The target is a plasmid stabilization protein from Betaproteobacteria.

Target sequence: MPSIKYSAQAIADLKRLHDFLATLDKDVAKRAVSVIRDALQKIAIMPERFRPVEDKMYHREVIIDFGSSGYIARFRHVSNGDITIARIKHQKEDDFR

Starting antibody Fv, with heavy (H:) and light (L:) chains each numbered sequentially: VH: QVQLQQPGAELVKPGASVKMSCKASGYTFTDHDMTWVKQRPGQGLEWIGDIIPRYGKGNYNEKFKSKATLTVDTSSSTAYMQLRSLTSEDSAVYYCARDEWLDPKGSTGMDYWGQGTSVTVSS VL: DIVLTQSPVSLAVSLGQRATISCRASESLYDSQVNYLYWYQQKPGQAPKLLIYRATSLQSGIPARFSGSGSRTDFTLTIHPVEADDVATYYCQQDLKTPDTFGGGTKLEIK

This is the structural model for those sequences.
Amino acid sequence: MPSIKYSAQAIADLKRLHDFLATLDKDVAKRAVSVIRDALQKIAIMPERFRPVEDKMYHREVIIDFGSSGYIARFRHVSNGDITIARIKHQKEDDFR
Amino acid sequence: QVQLQQPGAELVKPGASVKMSCKASGYTFTDHDMTWVKQRPGQGLEWIGDIIPRYGKGNYNEKFKSKATLTVDTSSSTAYMQLRSLTSEDSAVYYCARDEWLDPKGSTGMDYWGQGTSVTVSS
Amino acid sequence: DIVLTQSPVSLAVSLGQRATISCRASESLYDSQVNYLYWYQQKPGQAPKLLIYRATSLQSGIPARFSGSGSRTDFTLTIHPVEADDVATYYCQQDLKTPDTFGGGTKLEIK
Repeated sequence: MPSIKYSAQAIADLKRLHDFLATLDKDVAKRAVSVIRDALQKIAIMPERFRPVEDKMYHREVIIDFGSSGYIARFRHVSNGDITIARIKHQKEDDFR
Repeated sequence: QVQLQQPGAELVKPGASVKMSCKASGYTFTDHDMTWVKQRPGQGLEWIGDIIPRYGKGNYNEKFKSKATLTVDTSSSTAYMQLRSLTSEDSAVYYCARDEWLDPKGSTGMDYWGQGTSVTVSS
Repeated sequence: DIVLTQSPVSLAVSLGQRATISCRASESLYDSQVNYLYWYQQKPGQAPKLLIYRATSLQSGIPARFSGSGSRTDFTLTIHPVEADDVATYYCQQDLKTPDTFGGGTKLEIK
């Protein structure tokens, strides 16, 4: 299976998402990060099953459930290559920036 | 180089308050949480709480919630802890430590520590 | 609160031999493929120093003679071979659930 790497922007996204929840409940924030990490590790199992991103070559999206909403992650995968997590956002955020 | 600079010693009277600093350098202050730990002479380590510098929000061990207040000044990359209503039980070394959690595989623990501030409460 | 019980309270080991320090958690520290257990070394008059994170991962700059093993509730720090510089007190710590907690410490001496 391909390995999974996080881009610098994805790490910053994860910190931002964690910190928002941690202002409310530190243990909830830790659980959210764990759920995101688990979902992203499973991308390596048949990465092609995930929806392609229009107009971004080799990019796909995964939807990650958490509580009443969730997160969306974008990753890049070239056939036989590693997976790079490019961006992560909360479903209620307007757009990837 | 990552450094956390703390004052070495504070001598204070019972019933007073003390505010100690932890000045960070060598990394982006808002990228890491700051944790505070107490150690009485000859005893183990106790977690007081941590603070999220970007939001200035502290998370506290219930045991210390009425004793300690954690704050930050992001413009000077400095974390502060104030202890109030001091008693002899508060005589201890107080450490600040950087909490590294940016690893995609989870927290990596408190990777850099200050030298500690020795607080002595005496009349 | 999650209680961490270290054993032994102290031990004396000959230079070049193996030191083994145990940490037992009152509940599992395993969640989402991670054991939230850390080992620190503290020499007299110094701040603690991170040795092992997530139960088994060696911190950068720490000699390979330190190793961590175990999972869930039973964890072990191993030092082999023991050197004179290893005289210190060793603490385990968890950060799975608030409040973070430490073990009571294990003092290592050279005999």

Every structure and binding effect described here is computed, and none has been measured.

Does the L:L96R variant bind the target more tightly than the starting design?

Prediction: Yes, more tightly. The leucine in CDR-L3 only grazes the target's D27 and K30 (target residues carry no prefix), and the arginine grazes K30 alone, so the contacts don't explain the gain. This variant becomes the baseline, the best design so far, on which the next mutations are made.

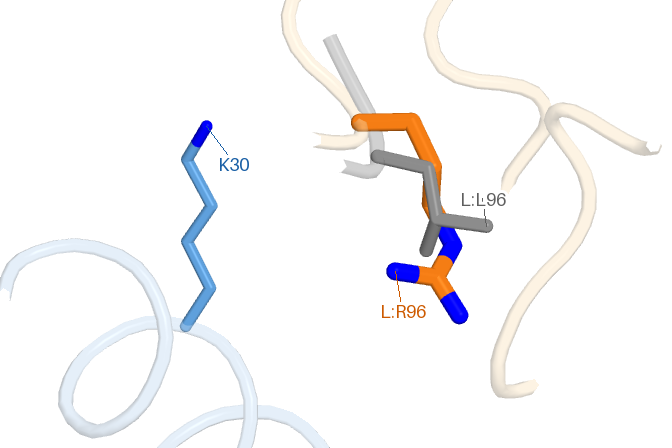
L:L96R near target K30, with the old side chain in gray, the new one in orange and target residues in blue. Each close-up shows one of several predicted models, with close polar atoms joined by dashes; only those that persist from model to model count as bonds in the text.

Claim: H:L102V/L:D100Y is a better binder than the baseline. Agree or disagree?

Prediction: Agree, it binds better. In CDR-L3, L:D100 trades its salt bridge with K26 for tyrosine packing, while H:D50 also packs against K26 and L:T98 against K26 and D27. In CDR-H3, the shorter H:V102 loses a faint touch on I11. Neither mutation can be credited alone, and both carry forward.

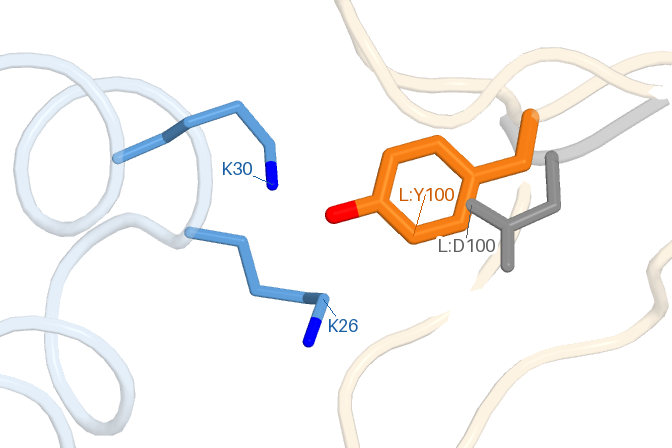
L:D100Y with target K26 and K30.

In which direction does L:R96A push binding?

Prediction: Nowhere; it stays put. Alanine brushes D27 and K30 just as arginine does in the current baseline, which suggests that neither the long side chain nor its charge is needed. L:R96 stays.

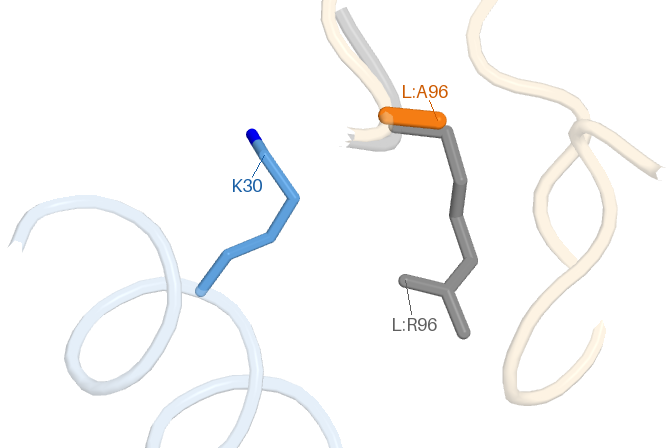
L:R96A beside target K30.

Is binding lower or higher after H:P104E/H:K105Y?

Prediction: Higher. At CDR-H3 position 104, glutamate keeps proline's packing on Y6 and adds packing and a backbone hydrogen bond with R37. Next door, tyrosine rests against R37, which lysine hardly reached.

Swapping a positive charge for an aromatic ring and adding an acid plausibly suits an arginine neighbor, even though L:S32 loses a hydrogen bond to S34 and L:Y36 one to R37. Both mutations join the baseline.

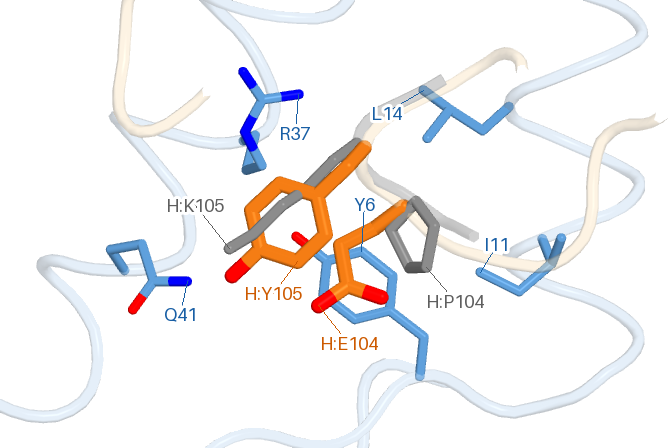
H:P104E/H:K105Y among target Y6, I11, L14, R37 and Q41.

Does H:W101S/L:Y36D give the target a stronger partner than the baseline?

Prediction: No, a weaker one. The CDR-H3 tryptophan lies across L14, K15, H18 and V33, whereas serine just skims K15. In CDR-L1, L:D36 adds a salt bridge to the packing that tyrosine had with K30. Neighboring CDR-H3 residues find new contacts, but these gains probably cannot replace so much buried surface. The pair is dropped.

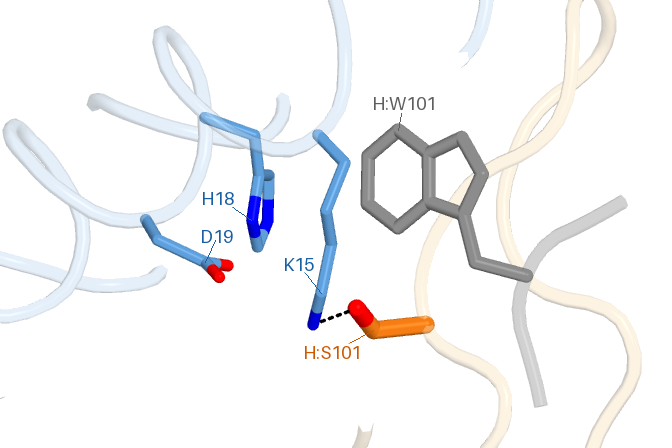
H:W101S with target K15, H18 and D19, the old binder laid onto the new pose.

Does H:Y55S/L:Y100R bind more tightly than the baseline?

Prediction: No, binding is weaker. The CDR-H2 tyrosine covers D19, F20 and T23, while serine hardly reaches T23. L:R100 brings a positive charge close to K26, and L:T98 stops packing on K26 and D27. Lost packing and repulsion are both candidate causes, and neither mutation is kept.

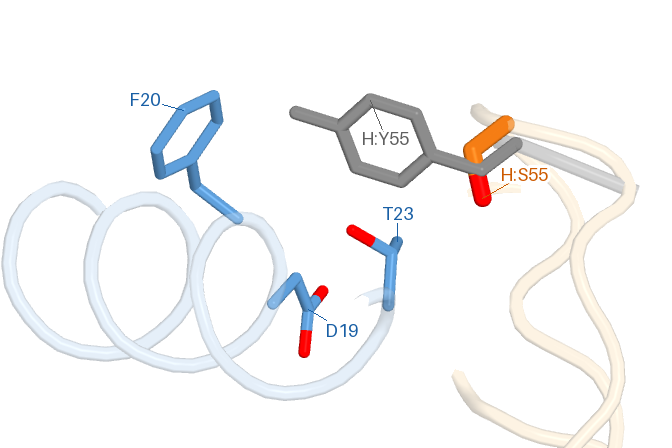
H:Y55S facing target D19, F20 and T23.

Claim: L:Y100D improves on the baseline. Agree or disagree?

Prediction: Disagree; it's about equal. Restoring aspartate brings back the salt bridge to K26, at the cost of L:T98's packing and the bridge between L:D95 and K30. Lysine offers both a greasy stem and a charged tip, so a ring and an acid may be comparable partners. The earlier paired gain thus cannot simply be assigned to this tyrosine, though it stays.

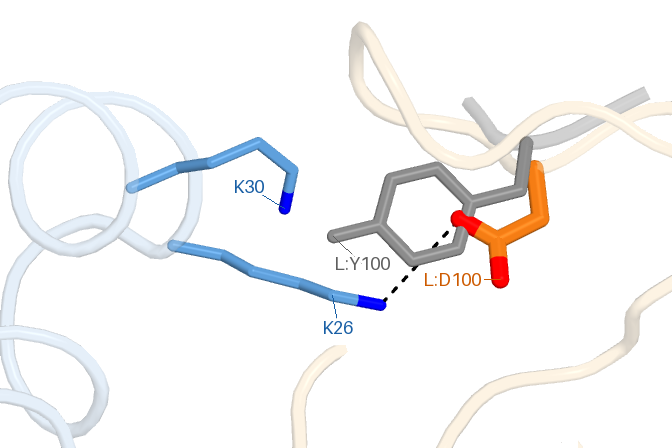
L:Y100D near target K26 and K30.

Which way does L:Y36L move binding?

Prediction: It stays level. Leucine packs against K30 as tyrosine does, so a nonpolar surface seems sufficient at this CDR-L1 position. The baseline keeps L:Y36.

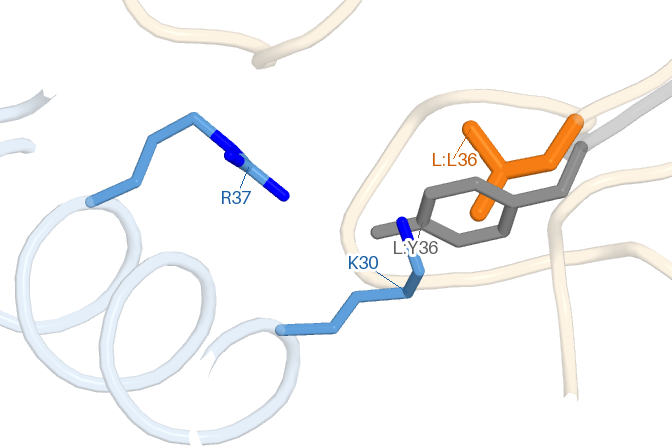
L:Y36L with target K30 and R37.

Is binding lower or higher after H:R54W/H:N59E?

Prediction: Lower. Both sites are in CDR-H2. Tryptophan packs on and hydrogen-bonds to D19, where arginine had no stable contact, and glutamate packs on K26 like asparagine, without forming a salt bridge.

Meanwhile H:I52 loses A22, H:Y55 loses D19, and L:D95 loses its bridge to K30. The new contacts may come at the expense of established ones, and the pair is discarded.

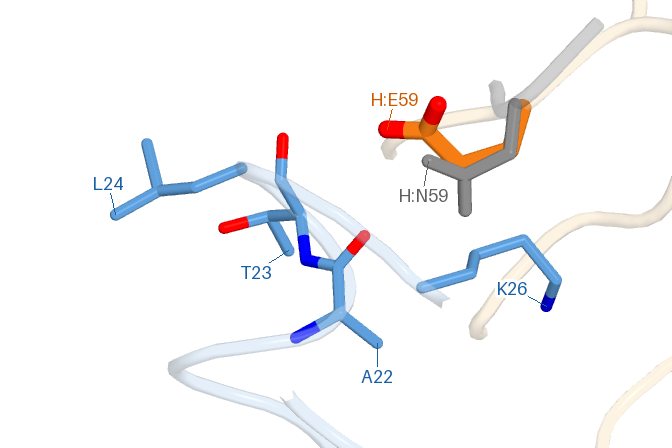
H:N59E beside target A22, T23, L24 and K26.

Does L:R96E make a stronger partner for the target than the baseline?

Prediction: No, an equivalent one. Glutamate only grazes D27 and K30, and the L:D95 bridge to K30 disappears. With positive, neutral and negative residues performing alike, charge seems unimportant here. Arginine remains.

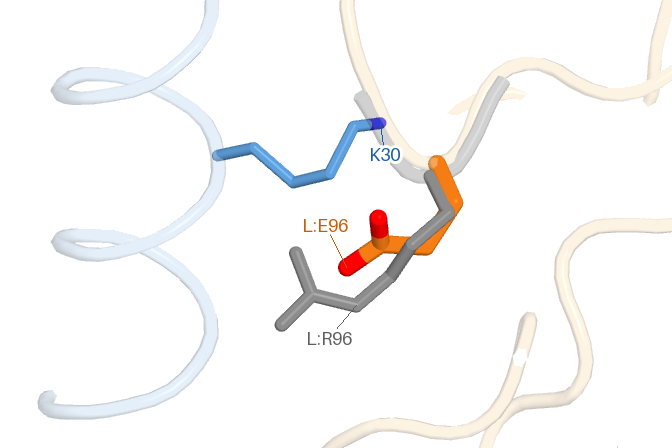
L:R96E next to target K30.

Does H:D103E/L:S32F bind more tightly than the baseline?

Prediction: No, binding is far weaker. The small L:S32 in CDR-L1 packs on S34 and hydrogen-bonds to R37 and D38. Phenylalanine lies against R31, S34, V35 and D38 but makes none of those bonds. In CDR-H3, H:E103 packs on I11, which aspartate only brushed.

H:R54 gains a salt bridge to D19 and L:Y36 a hydrogen bond to S34, while L:R96 ends up near the like-charged R31. Putting a bulky ring in a polar site is the likeliest problem, though the pairing leaves that unproven. Both mutations are dropped.

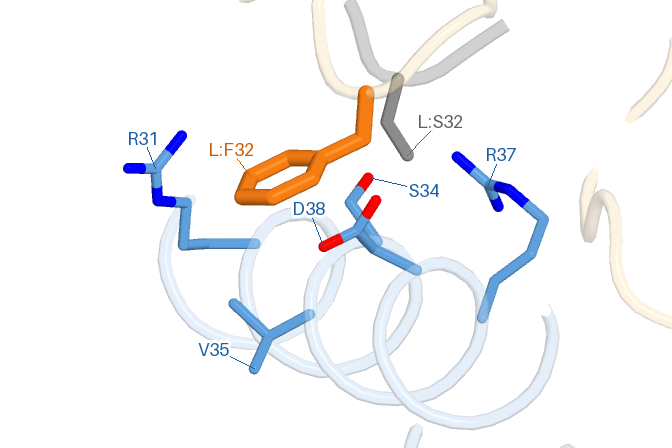
L:S32F against target R31, S34, V35, R37 and D38.

Claim: L:Q33F/L:V34G binds better than the baseline. Agree or disagree?

Prediction: Disagree; it binds far worse. In CDR-L1, phenylalanine packs on R37, D38 and Q41, much more than glutamine did, and glycine gives up valine's light touch on R37. Their neighbor L:S32 loses its hydrogen bonds to R37. A larger ring and a more flexible backbone may unsettle the loop, and the baseline stands.

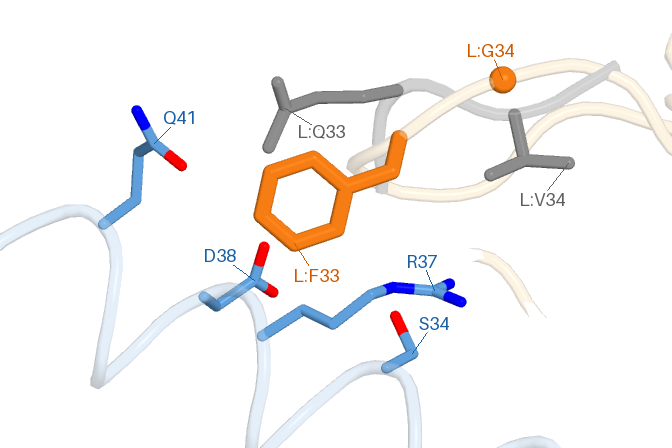
L:Q33F/L:V34G with target S34, R37, D38 and Q41.

In which direction does H:I52M/H:E104D push binding?

Prediction: Downward. Methionine in CDR-H2 keeps isoleucine's contacts with D19 and A22 and adds T23, while aspartate keeps glutamate's contacts with Y6 and R37. Nothing in these contacts accounts for the decline. Neither mutation carries forward.

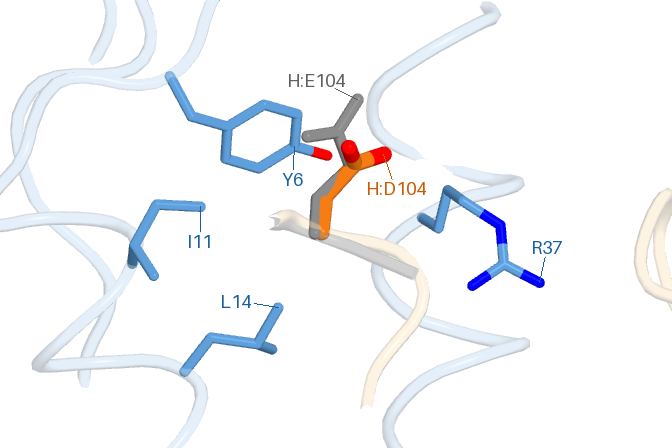
H:E104D among target Y6, I11, L14 and R37.

Is binding lower or higher after H:W101I?

Prediction: Lower. Isoleucine merely skims K15, giving up tryptophan's spread over L14, K15, H18 and V33. H:E104 also stops packing on R37, and new backbone hydrogen bonds from H:D31 and H:Y105 don't compensate. This single mutation suggests that being hydrophobic is not enough: the site seems to need a broad ring. H:W101 stays.

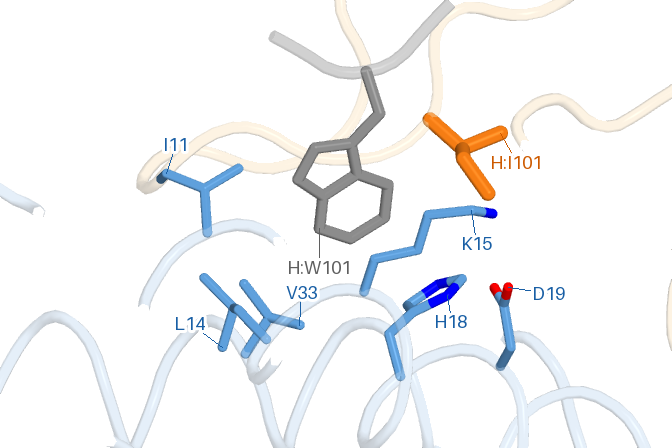
H:W101I facing target I11, L14, K15, H18, D19 and V33.

Does H:D50Y/L:Q33L offer the target a stronger partner than the baseline?

Prediction: No, a weaker one. In CDR-H2, tyrosine still packs on K26 and hydrogen-bonds to the A22 backbone, but aspartate's salt bridge to K26 is gone. H:D33 takes up a bridge to that lysine, while H:N59 and L:T98 lose their packing on it. L:L33 loses glutamine's faint contacts with D38 and Q41. Disruption around K26 is a plausible cause, and the pair is set aside.

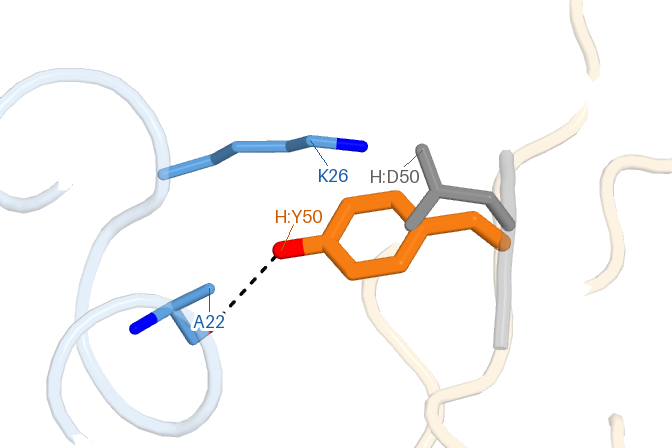
H:D50Y with target A22 and K26.

Does H:E104Q/L:Y100E bind more tightly than the baseline?

Prediction: No, binding is essentially unchanged. Glutamine keeps the Y6 packing and the backbone hydrogen bond to R37, but no longer packs on that arginine. L:E100 bridges to K26, with the same losses at L:D95 and L:T98 that aspartate brought. Unless the two effects cancel, position 104 doesn't require a charge. The baseline holds.

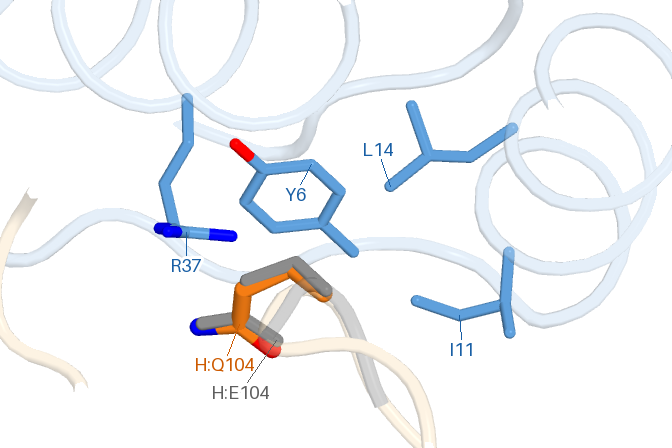
H:E104Q near target Y6, I11, L14 and R37.

Claim: H:Y55S alone beats the baseline. Agree or disagree?

Prediction: Disagree; it's about equal. Serine gives up the ring's packing on D19, F20 and T23 at little apparent cost. That points to L:Y100R, alone or in combination, as the trouble in the earlier pair, consistent with repulsion from K26. H:Y55 is retained.

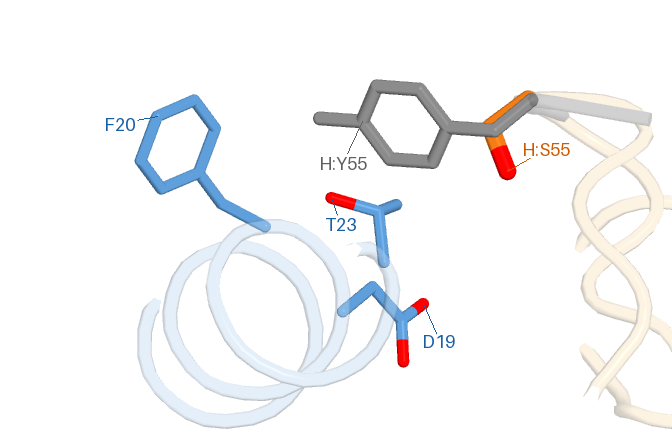
H:Y55S beside target D19, F20 and T23.

Where does H:Y55G/H:E104T take binding?

Prediction: Sharply downward. Glycine loses all of tyrosine's contacts. Threonine keeps Y6 and the backbone hydrogen bond but stops packing on R37. Serine and glutamine tolerate similar losses, so contacts alone don't explain the drop; glycine's flexibility or threonine's branching may alter the loops. Both are rejected.

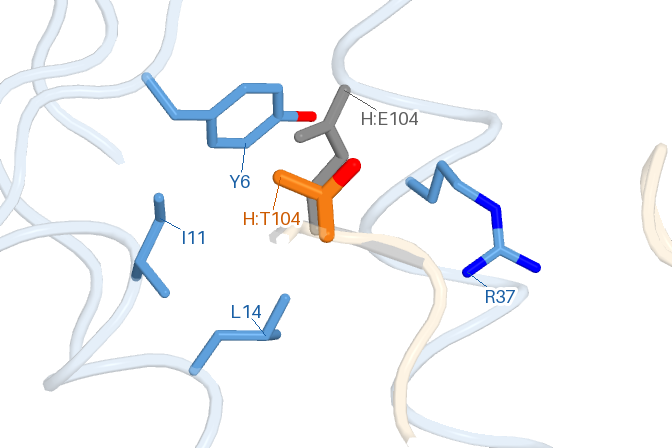
H:E104T with target Y6, I11, L14 and R37.

The best design overall carries H:L102V/H:P104E/H:K105Y and L:L96R/L:D100Y. It is predicted to bind far better than the start, with a confidently modelled interface.

Final sequences: VH: QVQLQQPGAELVKPGASVKMSCKASGYTFTDHDMTWVKQRPGQGLEWIGDIIPRYGKGNYNEKFKSKATLTVDTSSSTAYMQLRSLTSEDSAVYYCARDEWVDEYGSTGMDYWGQGTSVTVSS VL: DIVLTQSPVSLAVSLGQRATISCRASESLYDSQVNYLYWYQQKPGQAPKLLIYRATSLQSGIPARFSGSGSRTDFTLTIHPVEADDVATYYCQQDRKTPYTFGGGTKLEIK

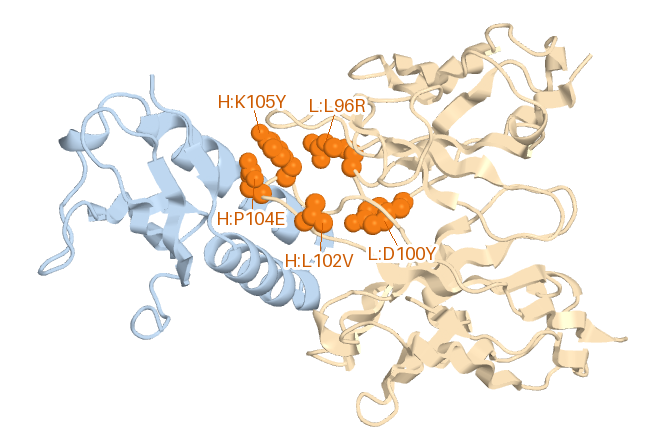
The final complex, with the target in pale blue, the binder in pale orange and side chains that differ from the start as orange spheres.

For this largely helical site, the predictions favor a broad aromatic at H:101, covering L14, K15, H18 and V33. Around R37, they favor glutamate or perhaps glutamine at H:104, paired with tyrosine at H:105, and a small hydrogen-bonding residue at L:32 that also reaches D38. K26 appears best served by an acid at H:50 and either tyrosine or an acid at L:100. There is more freedom at L:96 (arginine, alanine or glutamate), L:36 (tyrosine or leucine) and H:55 (tyrosine or serine).

The predictions argue against shrinking H:W101. More tentatively, since the evidence comes from paired mutations, they disfavor a positive charge beside K26, bulky rings at L:32 or L:33, and glycine at L:34 or H:55. Extra contacts are a poor guide when they displace existing ones.